# Editing a nanobody against an AlpA family transcriptional regulator

The target is an AlpA family transcriptional regulator from Pseudomonadota.

Target sequence: MNPSNSGAPAQRESFLRLPAVEQQTGLKKSAIYAGAKVGRFPQPVRLSRRCVVWRDSEIQQWIAERVAASQAPNATNSGAMLK

Starting nanobody (both chains are numbered sequentially): QVQLVESGGGLVQAGGSLRLSCAASGLTVSNYNVGWFRQAPGKEREFVAAILRNGGTLYADSVKGRFTISRDNSKNTQYLQMNSLKPEDTAVYYCAAWRLPPGGGGYIEAYWGQGTQVTVSS

Modelled complex:
Amino acid sequence: MNPSNSGAPAQRESFLRLPAVEQQTGLKKSAIYAGAKVGRFPQPVRLSRRCVVWRDSEIQQWIAERVAASQAPNATNSGAMLK
Amino acid sequence: QVQLVESGGGLVQAGGSLRLSCAASGLTVSNYNVGWFRQAPGKEREFVAAILRNGGTLYADSVKGRFTISRDNSKNTQYLQMNSLKPEDTAVYYCAAWRLPPGGGGYIEAYWGQGTQVTVSS
């Protein structure tokens, strides 16, 4: 039985492989690596010579930061597309 | 129609606490990532805290350890408990809900509240 959160934020870290990162962000491999190279996207973590992953928390933070930048100019509170 | 309504803002002395609430209608908060953003005058809107659909939480480094986000699905409401407030926390606080639509495509569905002012006096 896993302990439940007792009111403080839980500190959990999951790792995402490239296909999951592509799915969650909508970016393709080339954009992900290009962004990481210039510091505009989270850095990958090398688990082995052939296994590269991303921290889920960093991917979700990147998504949240893009939401912050998406300031919808519309007066109605409708969904906004962000590239 | 989606509405997000913030409440709980106000004036507080440094070191004090406030609890913000964000009641949602027109969406079910458990289907979205939900959270808080803030904007001080003359600054860009910045991320503060989120609770993800899977229950995970995220915090900006500047608020980590002082702010706690939570969600009550039965009330369709999210909360931000803000402790140890500093003058630098002064801003309009916006609640938001967002998700990637099914099928991807590089866009984010997002909804915003109208904001509540938090002012921390020294």
């Amino acid at each position: 039985m896993n302990p439940s959160n007792s009111g403080a934020p839980a500190q959990r870290e999951s790792f995402l492989r490239l296909p999951a990162v592509e799915q969650q962000t909508g970016l393709k491999k080339s954009a992900i690596y290009a962004g990481a190279k210039v510091g505009r996207f989270p850095q990958p973590v090398r688990l082995s010579r052939r296994c590269v992953v991303w921290r889920d928390s960093e991917i979700q933070q990147w998504i949240a930061e893009r939401v912050a930048a998406s300031q919808a100019p519309n007066a109605t509170n409708s969904g906004a597309m962000l590239k | 129609q989606v509405q997000l309504v913030e409440s709980g803002g106000g004036l507080v002395q440094a070191g004090g606490s406030l609890r913000l609430s964000c009641a949602a209608s027109g969406l079910t908060v458990s289907n979205y990532n939900v959270g808080w953003f803030r904007q001080a005058p003359g600054k860009e809107r910045e991320f503060v805290a989120a609770i993800l659909r899977n229950g995970g939480t995220l915090y900006a480094d500047s608020v980590k350890g002082r702010f706690t986000i939570s969600r009550d699905n039965s009330k369709n409401t999210q909360y931000l408990q803000m402790n140890s407030l500093k003058p630098e926390d002064t801003a309009v606080y916006y609640c938001a809900a967002w998700r990637l639509p099914p099928g991807g495509g590089g866009y984010i569905e997002a909804y915003w509240g109208q904001g509540t002012q938090v002012t921390v006096s020294s």

All structures and binding effects described here are computed, not measured.

## The CDR2 and CDR3 contacts

Trial 1 makes three binder edits: L to T at position 58, Y to I at position 107 and I to F at position 108. In the starting design, L58 rests against target S57 and Q60, Y107 against target M81, and I108 against target V67 and L82. The change is predicted to hurt binding, so the starting design remains the parent sequence. No reliable bound structure emerges, and no single edit can be blamed.

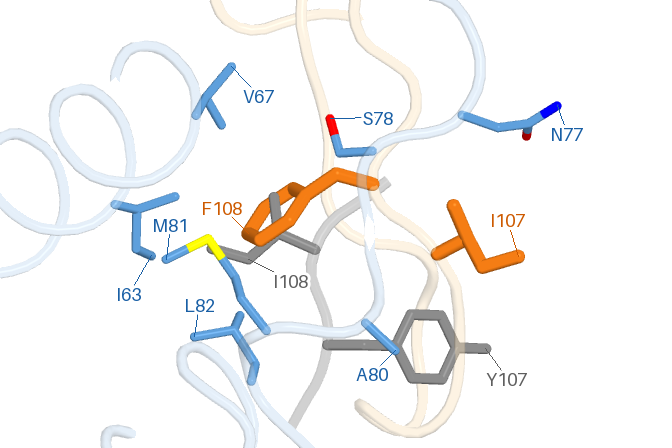
Binder edits I to F at position 108 and Y to I at position 107 near target V67, M81 and L82, with old side chains gray, new ones orange and target residues blue. Throughout, dashed lines are the polar contacts of just the one model drawn; only those that persist from model to model count as bonds in the text.

Trial 2 changes L to D at position 52, where the CDR2 leucine lies against target Q60. With this edit, predicted binding goes down, and the parent sequence stays. The variant cannot be placed with confidence. A short, charged side chain probably covers the glutamine poorly and is costly to remove from water.

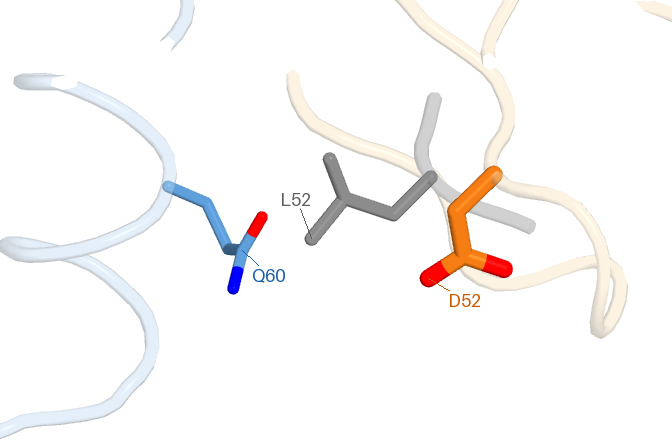
L to D at position 52, beside target Q60.

## CDR3 along the target helix

Trial 3 changes A to V at position 110, whose backbone hydrogen-bonds to that of target A80. Predicted binding improves, and the variant becomes the parent sequence. V110 now touches target V67 in place of the A80 bond. Binder I108 loses its V67 contact, while binder R45 gains a hydrogen bond to the backbone of target S70. The larger nonpolar side chain likely covers the helix's valine better than alanine can.

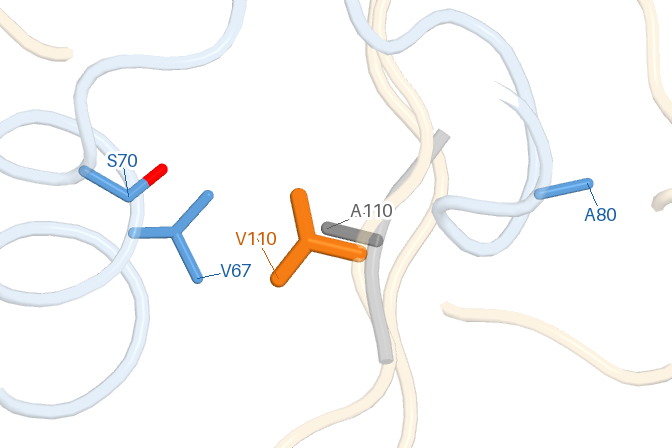
A to V at position 110, with target V67, S70 and A80.

Trial 4 changes G to D at position 103, which has no persistent target contact. Predicted affinity is essentially unchanged, and the edit is not kept. D103 also stays clear of the target, which probably explains the tolerance, although binder W112 loses a hydrogen bond to target S70.

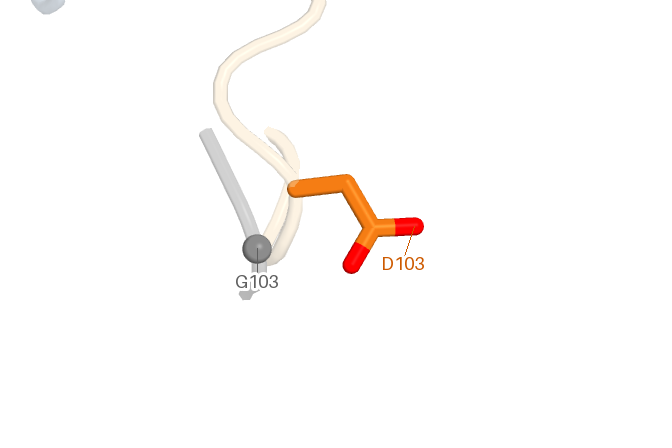
G to D at position 103, with no target residue near enough to draw.

Trial 5 changes W to Y at position 98, another residue lying on target V67. The complex is expected to be more stable, and the edit joins the parent sequence. Y98 keeps the contact as the binder shifts. Binder I108 returns to V67, and binder W112 gives up its bond to target S70. The smaller aromatic ring may let neighboring side chains settle around the valine.

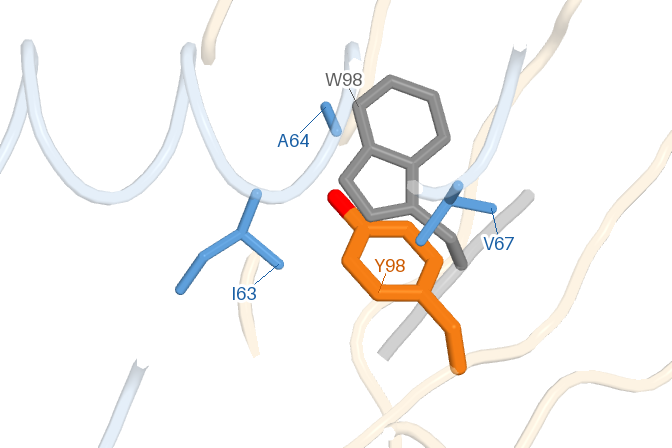
W to Y at position 98, facing target I63, A64 and V67.

Trial 6 combines L to N at position 52, T to L at position 57 and Y to V at position 98. The old residues touch target Q60, hydrogen-bond to target Q11 and cover target V67, respectively. Predicted affinity falls sharply, and the edits are dropped. No dependable binding geometry is found. The variant alters three contact sites and removes the threonine hydroxyl, so the cause cannot be isolated.

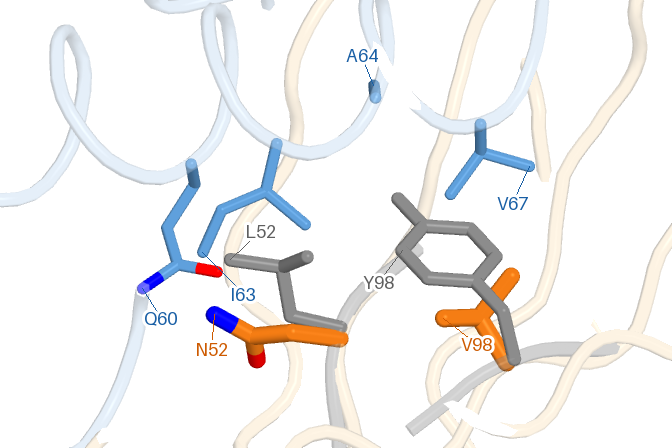
Y to V at position 98 and L to N at position 52, overlaid on the parent's pose near target Q60, A64 and V67.

Trial 7 changes only Y to M at position 98, replacing the ring on target V67. The change is predicted to hurt binding severely and is discarded. The binder again has no clear placement. Since methionine is also nonpolar, the site appears to need more than hydrophobicity, plausibly the broad, rigid face that tyrosine and tryptophan share.

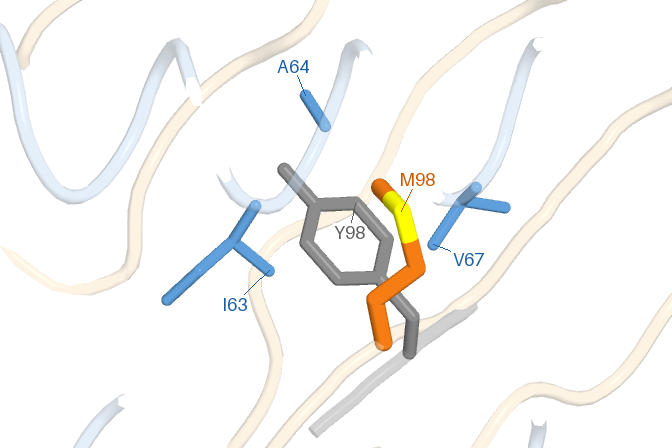
Y to M at position 98, near target I63, A64 and V67.

## CDR2 beside target S57 and Q60

Trial 8 introduces G to L at position 56, L to I at position 58 and L to K at position 100. G56 has no regular contact, L58 touches target Q60, and L100 touches target Q24. Predicted binding goes up, and all three edits enter the parent sequence.

In a shifted pose, L56 reaches target Q11 and S57, I58 spans target S57, Q60 and Q61, and K100 stays on Q24. Binder F47 also picks up target E65, and binder Y111 meets target N77. Broader CDR2 packing is a plausible cause, since nonpolar side chains can lie along the carbon portions of polar ones, but the edits' shares are unresolved.

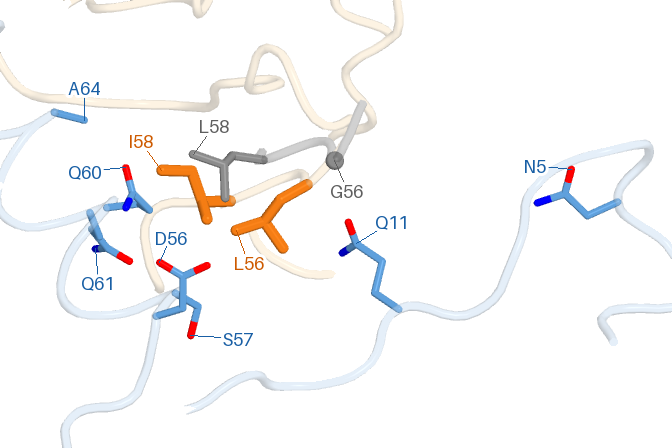
L to I at position 58 and G to L at position 56, with target Q11, S57, Q60 and Q61.

Trial 9 makes L to F at position 52, L to F at position 56 and I to V at position 58. Together, the old residues cover target Q11, S57, Q60 and Q61. Predicted binding deteriorates greatly relative to the parent sequence, which is retained. No credible complex results. The rings may crowd the surface, or valine may leave a gap, suggesting that shape matters even among nonpolar residues.

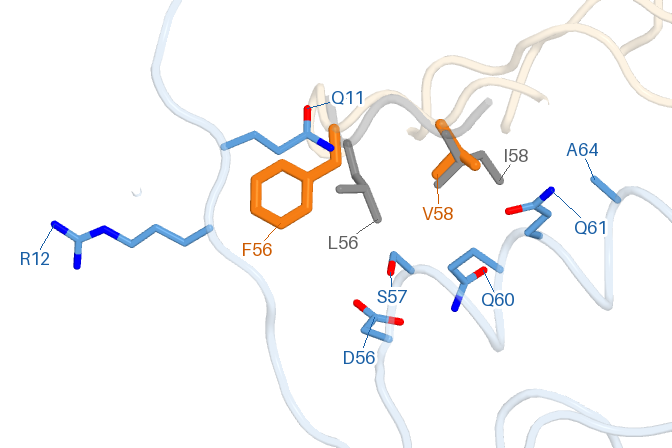
L to F at position 56 and I to V at position 58, near target Q11, S57, Q60 and Q61.

Trial 10 makes T to S at position 57, Y to T at position 59 and Y to L at position 98. T57 hydrogen-bonds to target Q11 through backbone and side chain, Y59 grazes target Q61, and Y98 covers target V67. Predicted affinity is reduced, and the edits are not kept.

The new serine no longer holds Q11, while T59 still grazes Q61 and L98 still touches V67. Binder F37 moves from V67 to target A64, and binder R45 loses its bond to target S70. New contacts, from binder N33 to target Q60 and binder L56 to target E13, apparently do not compensate. The lost Q11 bonds and the missing ring at 98 are both plausible causes.

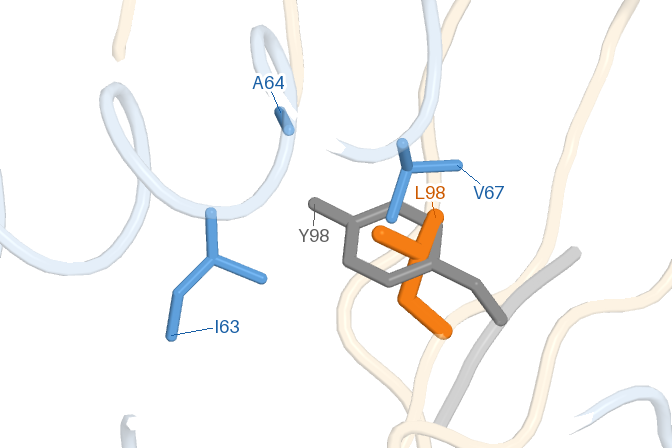
Y to L at position 98, with target I63, A64 and V67.

## The CDR3 loop and its surroundings

Trial 11 changes K to L at position 100, which lies on target Q24. The complex is expected to be about as stable as before, so the parent sequence keeps lysine. Leucine holds the same contact, though binder Y111 leaves target N77. The charge therefore seems unimportant, which points to the CDR2 edits as the source of the gain in trial 8.

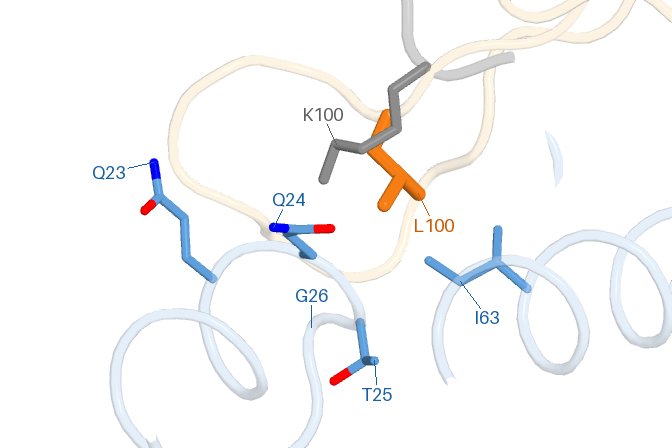
K to L at position 100, beside target Q23, Q24 and T25.

Trial 12 combines K to L at position 100 with P to G at position 101 and Y to D at position 107. K100 touches target Q24, P101 has no lasting contact, and Y107 touches target M81. Predicted affinity rises, and this variant becomes the parent sequence.

L100 stays on Q24, while neither G101 nor D107 holds the target, and binder Y111 leaves target N77. A backbone hydrogen bond appears between binder G105 and target Q23. Because the leucine alone is neutral, the other edits probably matter, perhaps by letting the loop take a different shape.

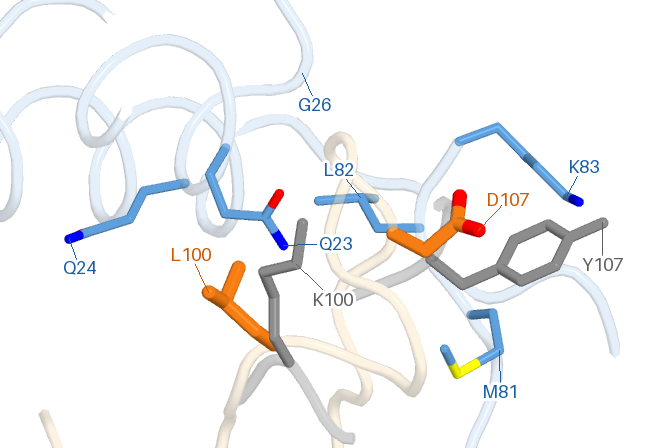
K to L at position 100 and Y to D at position 107, with target Q23, Q24 and M81.

Trial 13 makes L to Y at position 56, G to K at position 104 and E to F at position 109. L56 sits on target Q11 and S57, G104 brushes target Q23, and E109 lies against target M81. The change is predicted to hurt binding and is set aside. Y56 keeps Q11 but trades S57 for target R12, bonding to its backbone. K104 still only brushes Q23, and F109 touches target N77 instead of M81. These exchanges do not clearly explain the loss.

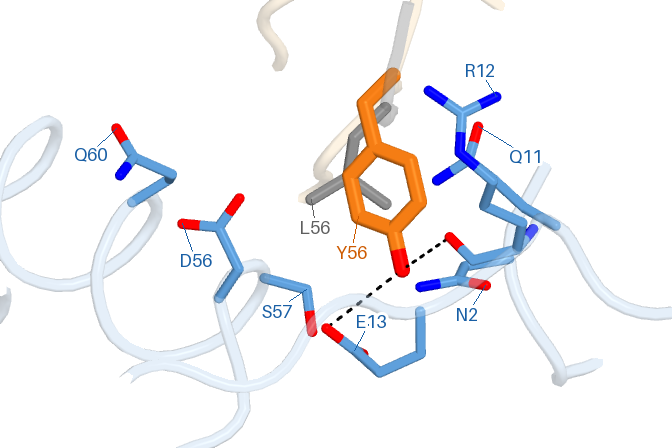
L to Y at position 56, near target Q11, R12 and S57.

Trial 14 makes G to N at position 105, V to D at position 110 and Y to W at position 111. G105 bonds to the backbone of target Q23, V110 covers target V67, and Y111 has no stable contact. Predicted binding goes down steeply, leaving the parent sequence in place. No trustworthy pose is obtained. A carboxylate against the nonpolar V67 is a likely liability, though it is not tested alone.

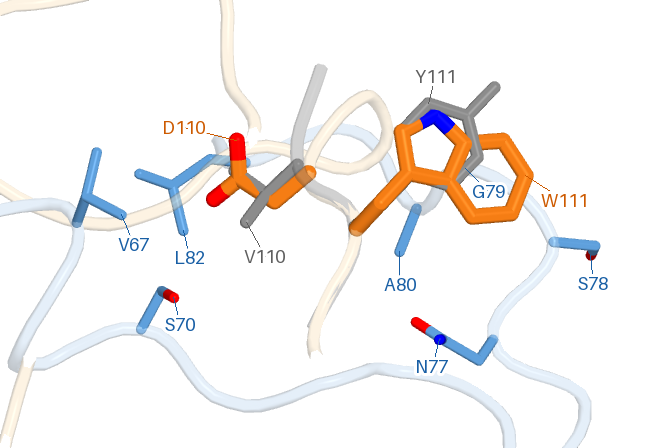
V to D at position 110 and Y to W at position 111, overlaid on the parent's pose near target V67, N77 and A80.

Trial 15 makes L to Q at position 52, T to S at position 57 and L to V at position 100. The old residues engage target Q60, Q11 and Q24, respectively. Predicted binding deteriorates, and the parent sequence stands. Q52 keeps its Q60 contact, but the serine again releases Q11. V100 only skims target Q23 through G26, and binder G105 loses its Q23 bond. Threonine's methyl group may help orient position 57 for hydrogen bonding.

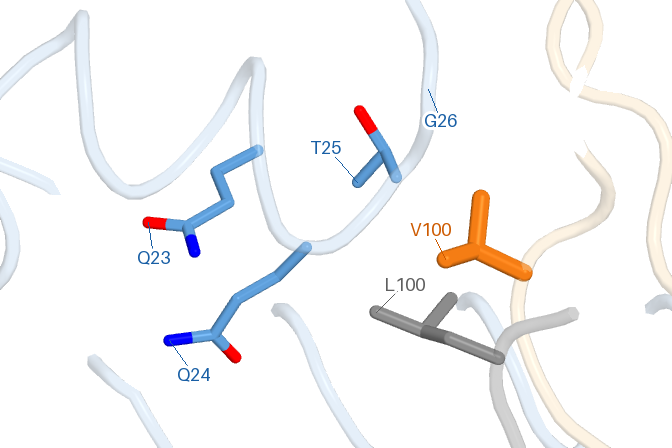
L to V at position 100, with target Q23, Q24, T25 and G26.

Trial 16 makes L to M at position 100, G to S at position 105 and Y to L at position 111. L100 lies on target Q24, G105 bonds to target Q23, and Y111 holds no target residue. Predicted affinity is reduced, and none of the edits is kept. The pose shifts, with M100 still on Q24 but S105 and L111 making no consistent contact. Glycine may permit a backbone shape at 105 that serine disfavors.

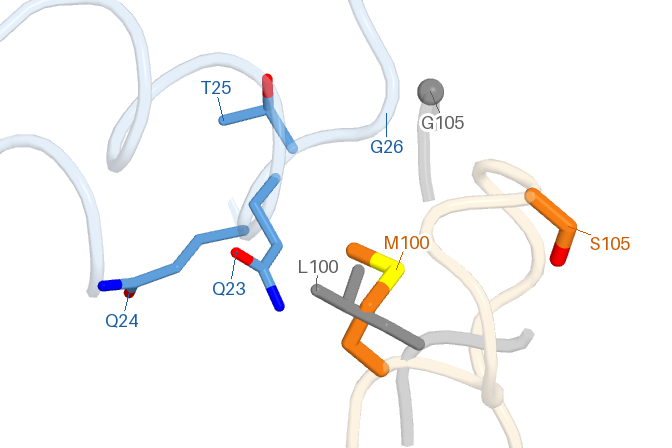
L to M at position 100 and G to S at position 105, near target Q23 and Q24.

Trial 17 changes P to M at position 102, which has no sustained contact. The complex is expected to be less stable, so the proline stays. M102 gains no contact, and the bond from binder G105 to target Q23 disappears. Proline probably acts indirectly, by restraining the loop.

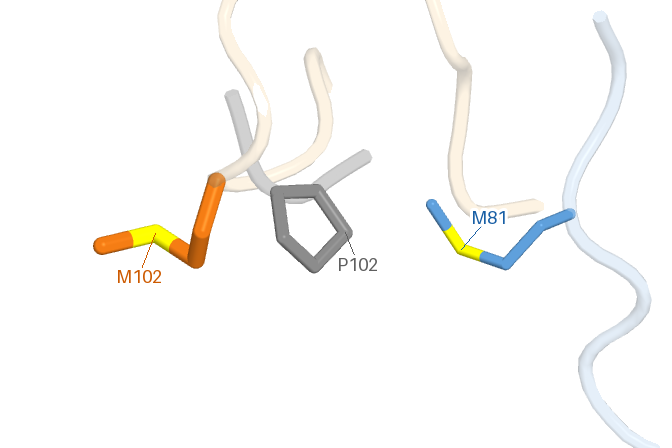
P to M at position 102, with target M81.

Trial 18 makes L to V at position 100, G to D at position 103 and D to L at position 107. L100 touches target Q24, G103 skims target Q23, and D107 has no regular partner. Predicted affinity falls, and the variant is dropped. The edited positions keep much the same contacts, but binder G105 loses its Q23 bond. A change in loop shape is possible, and aspartate at 103, tolerated in trial 4, may suit the present loop less well.

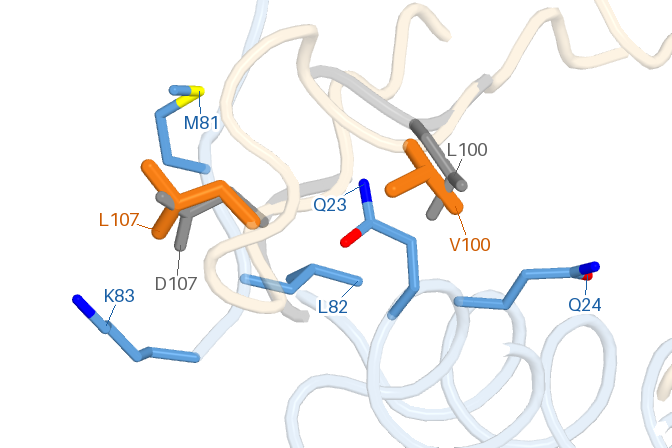
L to V at position 100 and D to L at position 107, near target Q23, Q24 and M81.

Trial 19 makes Y to F at position 59, G to M at position 101 and D to N at position 107. Y59 lightly touches target Q61, and the other two have no steady partner. The change is predicted to be about neutral for binding, and the parent sequence is retained. F59 keeps the light contact, M101 and N107 both reach target M81, and binder G105 loses its Q23 bond. The new packing may offset that loss, so the bond does not appear indispensable.

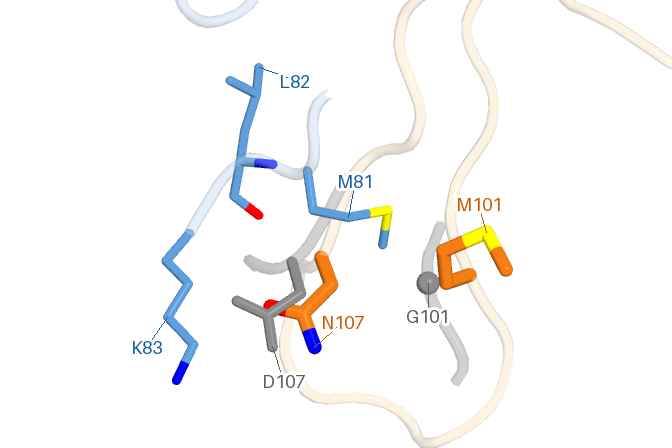
D to N at position 107 and G to M at position 101, with target M81, L82 and K83.

## The interface as a whole

The best design is the variant from trial 12, which carries L56, I58, Y98, G101, D107 and V110 in place of the starting residues. It is predicted to bind far better than the starting design, with moderate confidence in the modelled interface.

Final sequence: QVQLVESGGGLVQAGGSLRLSCAASGLTVSNYNVGWFRQAPGKEREFVAAILRNGLTIYADSVKGRFTISRDNSKNTQYLQMNSLKPEDTAVYYCAAYRLGPGGGGDIEVYWGQGTQVTVSS

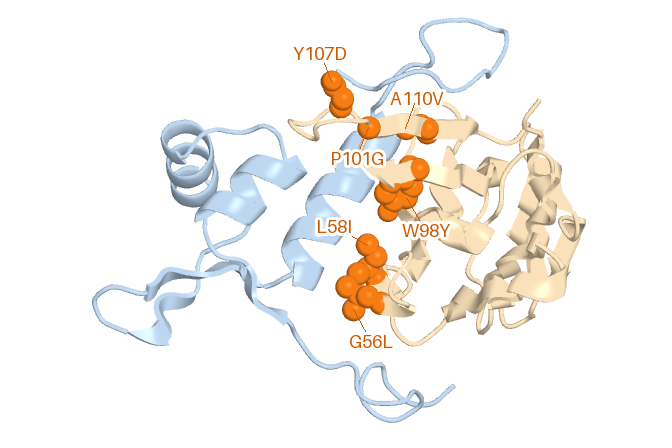
The final complex, with the target pale blue, the binder pale orange and side chains that differ from the start shown as orange spheres.

The predictions favor a largely nonpolar cluster around target V67, formed by binder F37, Y98, I108, V110 and W112. Position 98 does best with an aromatic ring, tyrosine above tryptophan, and position 110 with valine. The unedited framework residues F47 and R45 flank this cluster, packing on the target helix and hydrogen-bonding to the backbone of target A68 and S70, respectively.

In CDR2, they favor aliphatic side chains, L52, L56 and I58, over target Q11, S57, Q60 and Q61, with T57 hydrogen-bonding to Q11. In CDR3, either leucine or lysine at 100 suits target Q24, while P102 and G105 appear to support the loop's approach to target Q23.

The clearest edits to avoid, each unfavorable in the predictions on its own, are aspartate at 52 and methionine at 98 or 102. Aromatics at 56, serine at 57, valine at 100 and aspartate at 110 also look unfavorable, but that evidence comes only from combined edits.